# Substitutions in a minibinder against a Bacillus flagellar brake protein

Target, a Bacillus flagellar brake protein: MIDVGDYIWIEYIENNEWKKVKSKAVSAENGELLISYPVDLDSGRTVFLHRGLEITVEFTGSGQVPYQFKSTVKGKRKDPIPMIGLDIPPKEEMKRIQRRQYVRADAVLDVSVQSEKAAFQTISSNVSAGGMALVIPEHVSAKPGEKLNVSFCLPHPENPADITAKAVIQRVFYDSKADKQKITLEYTEIDPGSQQLLIQYCMRMQLQNRRNRLSE

Starting binder: QSEEEEEEEEEEEEEEEFIDEFEFFIKRQFKRLKNLFKMIIKEPKSGTGGSDKKYKKLIKEFIILLRNFLVNIEIFLEFMEEIEEEKKKQ

Computed backbone of the complex, before any changes:
Amino acid sequence: MIDVGDYIWIEYIENNEWKKVKSKAVSAENGELLISYPVDLDSGRTVFLHRGLEITVEFTGSGQVPYQFKSTVKGKRKDPIPMIGLDIPPKEEMKRIQRRQYVRADAVLDVSVQSEKAAFQTISSNVSAGGMALVIPEHVSAKPGEKLNVSFCLPHPENPADITAKAVIQRVFYDSKADKQKITLEYTEIDPGSQQLLIQYCMRMQLQNRRNRLSE
Amino acid sequence: QSEEEEEEEEEEEEEEEFIDEFEFFIKRQFKRLKNLFKMIIKEPKSGTGGSDKKYKKLIKEFIILLRNFLVNIEIFLEFMEEIEEEKKKQ
């Protein structure tokens, strides 16, 4: 879970202010995490954490998944270097950190795509107010970092909405279940009103998808 | 039967992920509302021309964000009520 040399972020309250400091894992054995003395992200100075201080620890686990857990400072350790000991809770008490900015929904929408070199029509597999996943045609070359313009309609019984956004390709991957190549993209320019419509759409789709599963 | 249990576990994990995503999003919206409110409180309206225009802009931004926040919360509560109703039937 935590490997030697992994970066560790620690949050705590001091003088009614939230503090966040950065350190590295030195070892994780017998329910104790040993870290190097942490550094204040703002000042760059080494910080001492007193025994008994209640803290929140963040780390990135296997597969680049961020986690957090609550801990208490156990005290100093000296060998082989000055270190601080922290409690490690059971795995079940570690919480996955949500870093995604917007809710997503599985939705098949018709999407018009335009880049410097190509224009084509395709479908989404999921959408959010921050981006979407698209099926790409076999003949279209796609690389991370390429810029796109996308246009699509959010269906609504009374007030359908046309959305246009500028985006950048984040990932290109093969979906073996669908036997199709796909991209994920992140919007770089999108009207705030369109963003709110997408947020509402995604939330309503989550509710509808749940209802459809339950009715079967 | 084992396949049905795996699918059920995947659906529960996806549902928990959605709830976590929404909670993270709504906490961010609330932080933005709090910050705008603090800025409005600190911006006096005592007849300074530049500050009056800035004050009105802050109020408009706050109202828009508050309206969006309330709509998002209402939809989420509907989602959570349906989850609770389903658990009572089980």

All structures here are computed, and each sequence change's effect is inferred from the predicted interface rather than measured.

## 1. p.Asn72Leu

Binder Asn72, in helix 2, hydrogen-bonds to target Gln196 and touches Met203. The mutant is less likely to bind, by the model, and is dropped. It has no reliable placement on the target. Leucine cannot make that hydrogen bond, which may matter in this background.

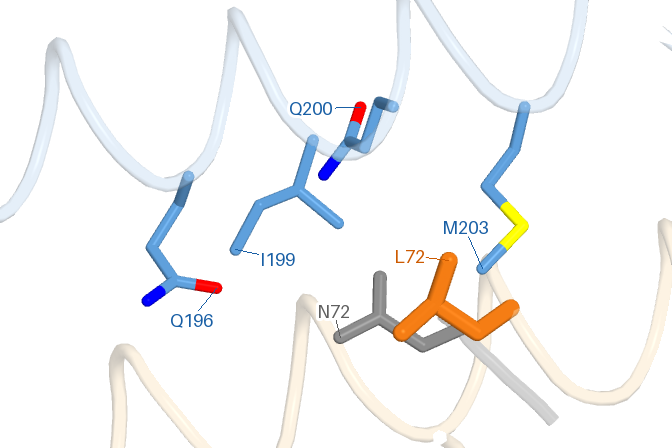
Position 72 in p.Asn72Leu, with the old side chain gray, the new one orange, and target Gln196, Ile199, Gln200 and Met203 blue. Each close-up shows one of several predicted models, with close polar atoms joined by dashes; some don't hold up in repeat predictions, and the text doesn't count them.

## 2. p.Glu15Asp + p.Phe24Leu

In helix 1, Glu15 forms a salt bridge with target Arg210, while Phe24 lies along the target's Gln98–Gln101 loop. Shortening both is predicted to impair binding, so the starting sequence stays. The docking becomes uncertain, and either loss of reach could be responsible.

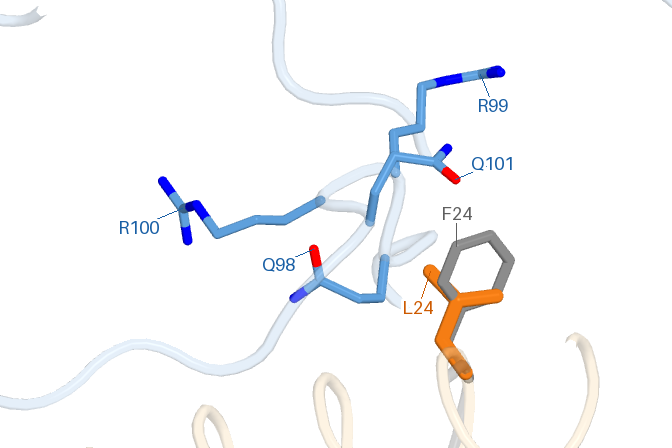
The p.Phe24Leu substitution, overlaid on the earlier design's pose, beside target Gln98, Arg99, Arg100 and Gln101.

## 3. p.Asn68Thr

Asn68, in helix 2, rests against target Gln196. This mutant is far less likely to bind, by the model, and is discarded. No dependable complex emerges. Threonine's β-branch may sit poorly in this helical position.

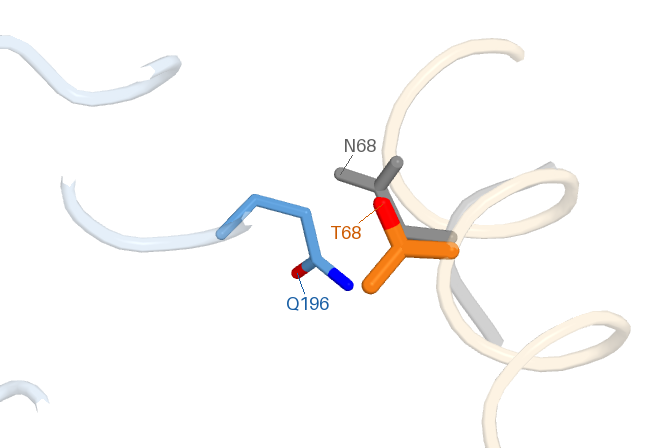
The p.Asn68Thr substitution next to target Gln196.

## 4. p.Glu21Asp

Glu21, in helix 1, touches target Gln98 and Val103 and pairs with Arg100 and Arg104. The substitution is predicted to improve binding, and this becomes the working design. Asp21 keeps Val103 and the Arg100 salt bridge, while binder Phe18 gains contact with target Met203. The shorter acid may let the helix settle more snugly.

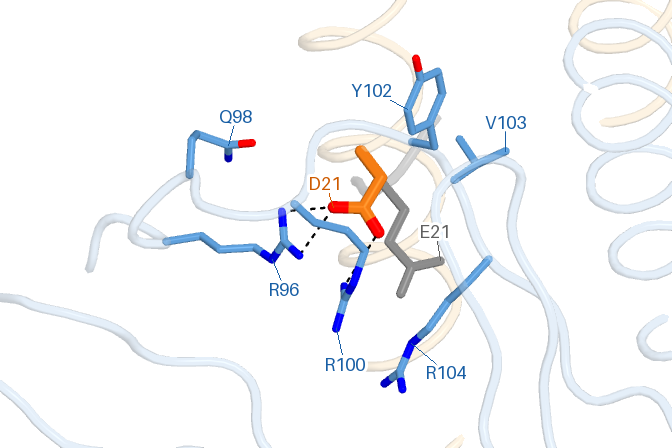
The p.Glu21Asp substitution among target Arg96, Gln98, Arg100, Tyr102, Val103 and Arg104.

## 5. p.Phe22Gln

Phe22, in helix 1, leans on target Met203. Glutamine here is predicted to impair binding and is not kept. It reaches both Val103 and Met203, but a polar amide is probably a poorer partner for these hydrophobic side chains than the ring.

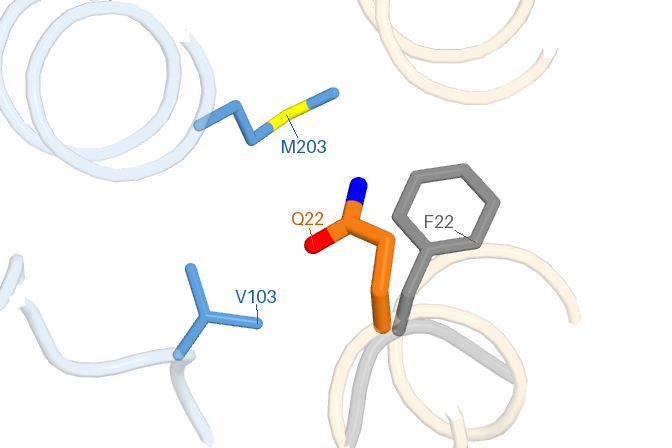
The p.Phe22Gln substitution facing target Val103 and Met203.

## 6. p.Leu65Arg

Leu65, in helix 2, has no persistent contact with the target. The model finds the mutant less likely to bind, and leucine stays. Arg65 finds no partner either, and binder Glu15 loses a salt bridge to target Arg213. The local contacts do not explain this result.

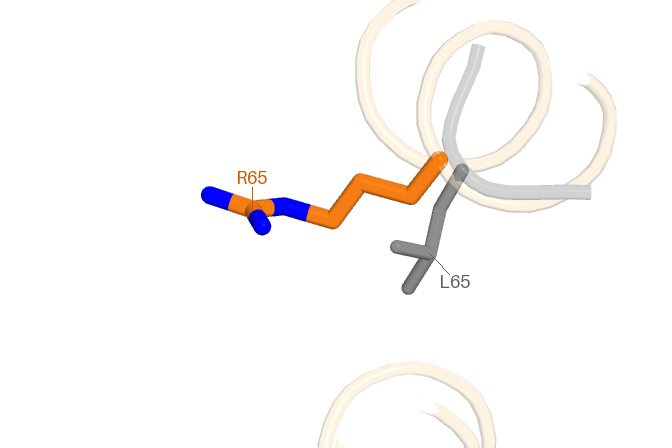
The p.Leu65Arg substitution, with no target residue near enough to draw.

## 7. p.Glu14Leu

Glu14, in helix 1, does not consistently touch the target. Predicted binding is essentially unchanged with leucine, so the working design stands. Leu14 meets target Arg213, but neighbouring Glu15 loses its salt bridge to that arginine, and the two effects may cancel.

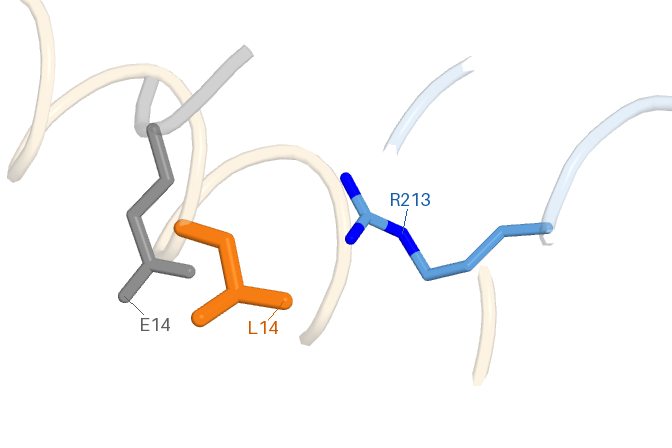
The p.Glu14Leu substitution beside target Arg213.

## 8. p.Phe25Tyr + p.Glu78Ala + p.Ile83Gln

Phe25, in helix 1, sits against target Tyr102 and Ile199. In helix 2, Glu78 touches target Leu207 and pairs with Arg211, and Ile83 contacts Arg210. Together the substitutions are predicted to impair binding severely, and none is retained.

Tyr25 and Gln83 keep their predecessors' partners, but Ala78 only grazes Leu207. Binder Phe79 gains a backbone hydrogen bond with Arg210, while Ile75 leaves Arg204 and Glu86 loses its Arg210 salt bridge. Weaker charge pairing is a plausible cause, though no substitution is isolated.

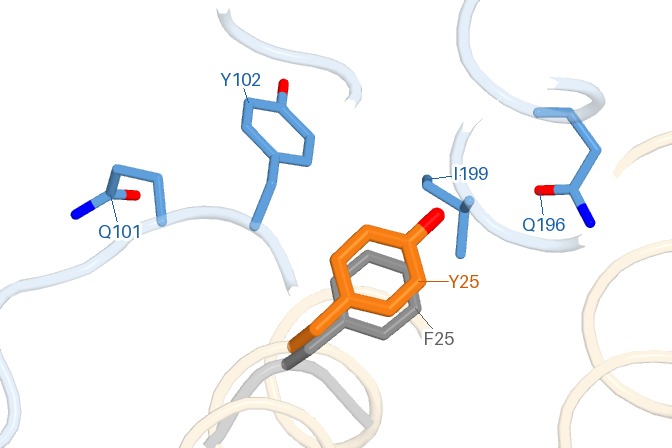
The p.Phe25Tyr substitution near target Gln101, Tyr102, Gln196 and Ile199.

## 9. p.Phe25Thr

Phe25 again starts out against target Tyr102 and Ile199. With threonine, the binder is less likely to bind, by the model, so phenylalanine remains. Thr25 keeps Ile199 and hydrogen-bonds to the Val103 backbone. Binder Arg28 shifts from the Gln101 backbone to Tyr102, and target Arg213 exchanges Glu11 and Glu15 for Glu14. In this background, the rearrangement apparently fails to compensate for the missing ring.

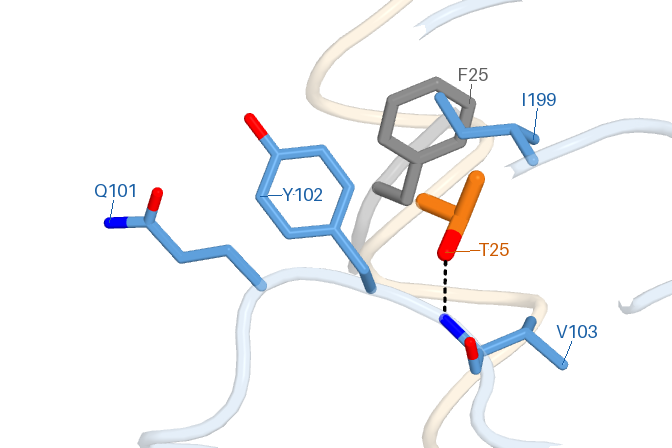
The p.Phe25Thr substitution among target Gln101, Tyr102, Val103 and Ile199.

## 10. p.Phe24Asp

Phe24 covers target Gln98, Arg100 and Gln101. Aspartate is predicted to impair binding and is rejected. It touches only Gln98, while binder Asp21 loses Val103 and Arg28 loses a hydrogen bond to Gln101. Although the loop is basic, a broad side chain seems more useful here than another charge.

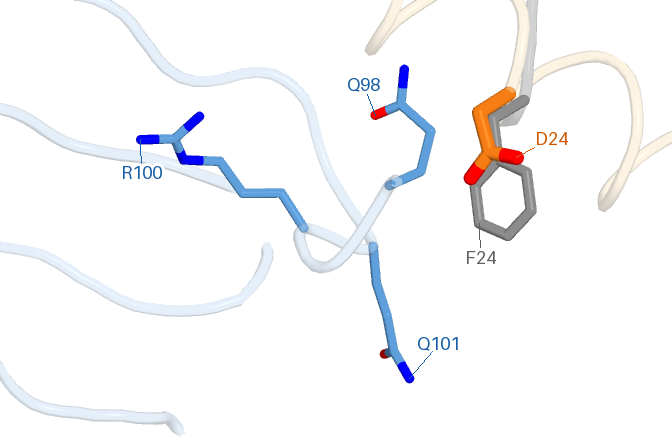
The p.Phe24Asp substitution beside target Gln98, Arg100 and Gln101.

## 11. p.Asn68Ser + p.Val71Ile + p.Ile83Val

These helix 2 residues touch target Gln196, Gln200 and Arg210, respectively. The mutant is more likely to bind, by the model, and all three substitutions enter the working design.

Ser68 hydrogen-bonds to Gln196, while Ile71 and Val83 retain the old partners. Binder Asn72 gives up its Gln196 bond and its close contact with Met203, which Phe76 now meets. Unbranched serine may fit where threonine did not, but the credit cannot be divided among the three.

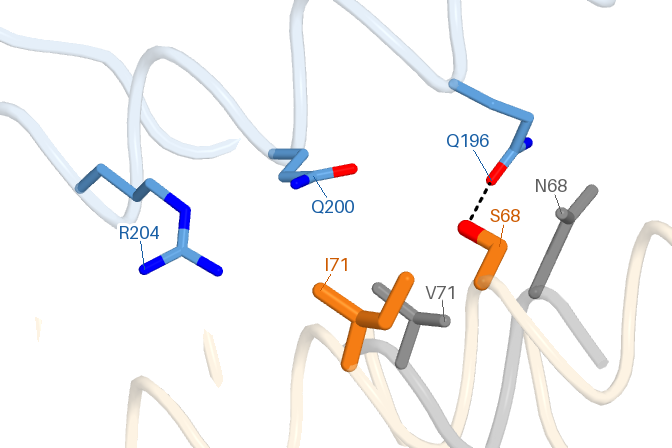
The p.Asn68Ser and p.Val71Ile substitutions opposite target Gln196, Gln200 and Arg204.

## 12. p.Glu86Asp

Glu86, near the end of helix 2, pairs with target Arg210 and Arg213. The substitution makes little difference to predicted binding and is not adopted. Asp86 holds only Arg210, suggesting that the link to Arg213 adds little.

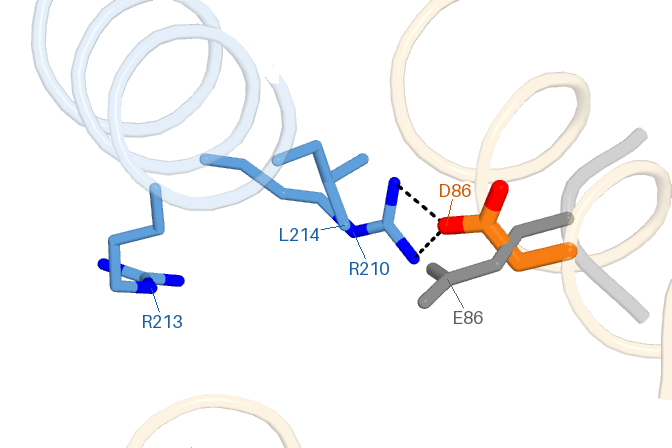
The p.Glu86Asp substitution near target Arg210, Arg213 and Leu214.

## 13. p.Phe18Gln + p.Leu65Arg + p.Ile75Leu

Phe18, in helix 1, contacts target Val103, Met203 and Gln206. In helix 2, Leu65 just brushes Gln196, and Ile75 lies against Met203 and Arg204. By the model, this mutant is much less likely to bind, and it is set aside. Its position on the target is unresolved. Losing the Phe18 ring is a reasonable suspect, but Arg65 was already unfavorable alone, and Leu75 is untested separately.

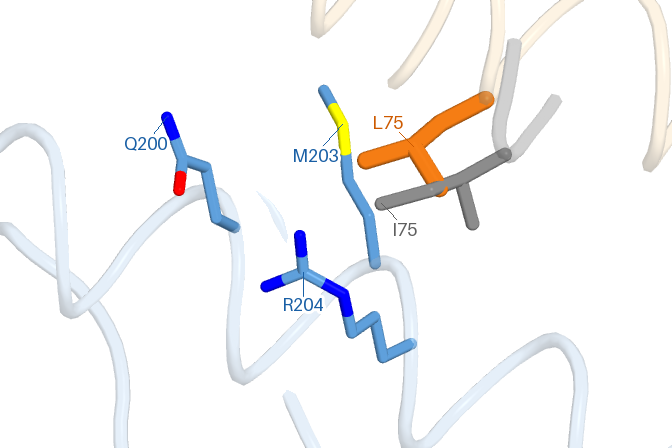
The p.Ile75Leu substitution facing target Gln200, Met203 and Arg204.

## 14. p.Phe25Thr + p.Asn72Leu

Phe25 still contacts target Tyr102 and Ile199, whereas Asn72 now only skims Ile199, Gln200 and Met203. The pair is predicted to improve binding and is carried forward.

Leu72 fits against all the residues Asn72 skimmed, while Thr25 makes only light contact with Val103, Ile199 and Met203. Binder Phe18 moves from Val103 to Leu207, Arg28 bonds to Tyr102, and Glu17 loses Arg100. Target Arg213 swaps Glu11 for Glu14.

Each substitution was unfavorable alone in an earlier background. With Ser68 now bonding to Gln196, position 72 may be free to turn hydrophobic, and the smaller Thr25 may make room for it. These explanations are not separately tested.

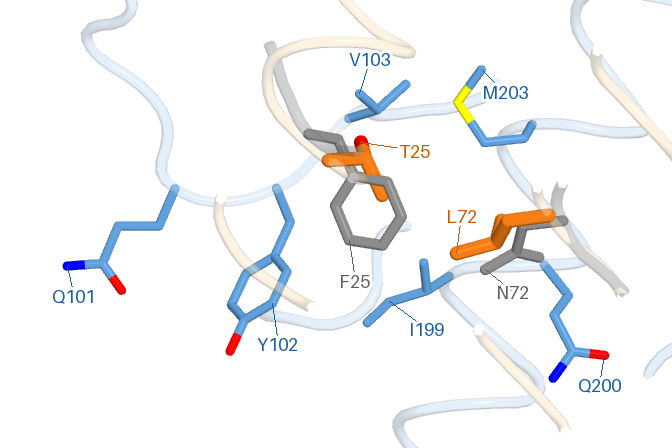
The p.Phe25Thr and p.Asn72Leu substitutions around target Tyr102, Val103, Ile199, Gln200 and Met203.

## 15. p.Glu14Leu

Glu14 now touches target Arg213 and forms a salt bridge with it. Leucine makes the binder more likely to bind, by the model, and is kept. Leu14 nestles among Arg210, Arg213 and Leu214, although binder Glu15 loses its Arg210 salt bridge and Leu72 loses Gln200. In mutant 7, leucine reached only Arg213; the intervening substitutions may have brought a fuller hydrophobic surface within reach.

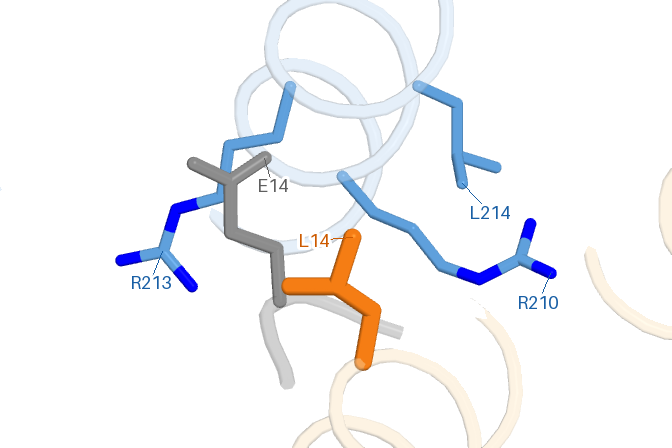
The p.Glu14Leu substitution among target Arg210, Arg213 and Leu214.

## The final design and what the target favors

Mutant 15 is the best overall, with a confidently modelled interface and far better predicted binding than the start. It carries p.Glu14Leu + p.Glu21Asp + p.Phe25Thr + p.Asn68Ser + p.Val71Ile + p.Asn72Leu + p.Ile83Val.

Final binder: QSEEEEEEEEEEELEEEFIDDFEFTIKRQFKRLKNLFKMIIKEPKSGTGGSDKKYKKLIKEFIILLRSFLILIEIFLEFMEEVEEEKKKQ

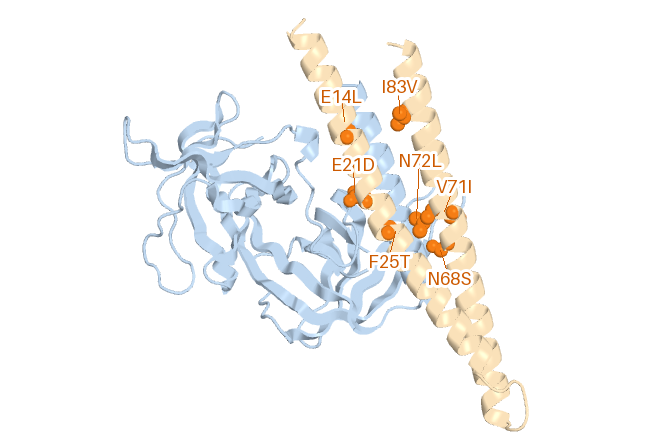
The final complex, with the target pale blue, the binder pale orange, and side chains differing from the start as orange spheres.

The predictions favor hydrophobic side chains along the target helix bearing Ile199, Met203, Leu207 and Leu214, supplied by binder Leu14, Phe18, Leu72, Ile75 and Phe79. Around this strip, the favored design sets acids against target arginines: Glu17 with Arg213, Asp21 with Arg96, Glu78 and Glu82 with Arg211, and Glu86 with Arg210. Small, polar Ser68 bonds to target Gln196 and Gln200, while binder Phe24 and Arg28 engage the Gln98–Tyr102 loop.

The predictions argue against polar replacements for binder Phe22 or Phe24, threonine at 68 and arginine at 65, and less certainly against giving up Phe18 or Glu78. Leu14, Thr25 and Leu72 depend on context: the model favors them only in the later backgrounds, and the last two only as a pair.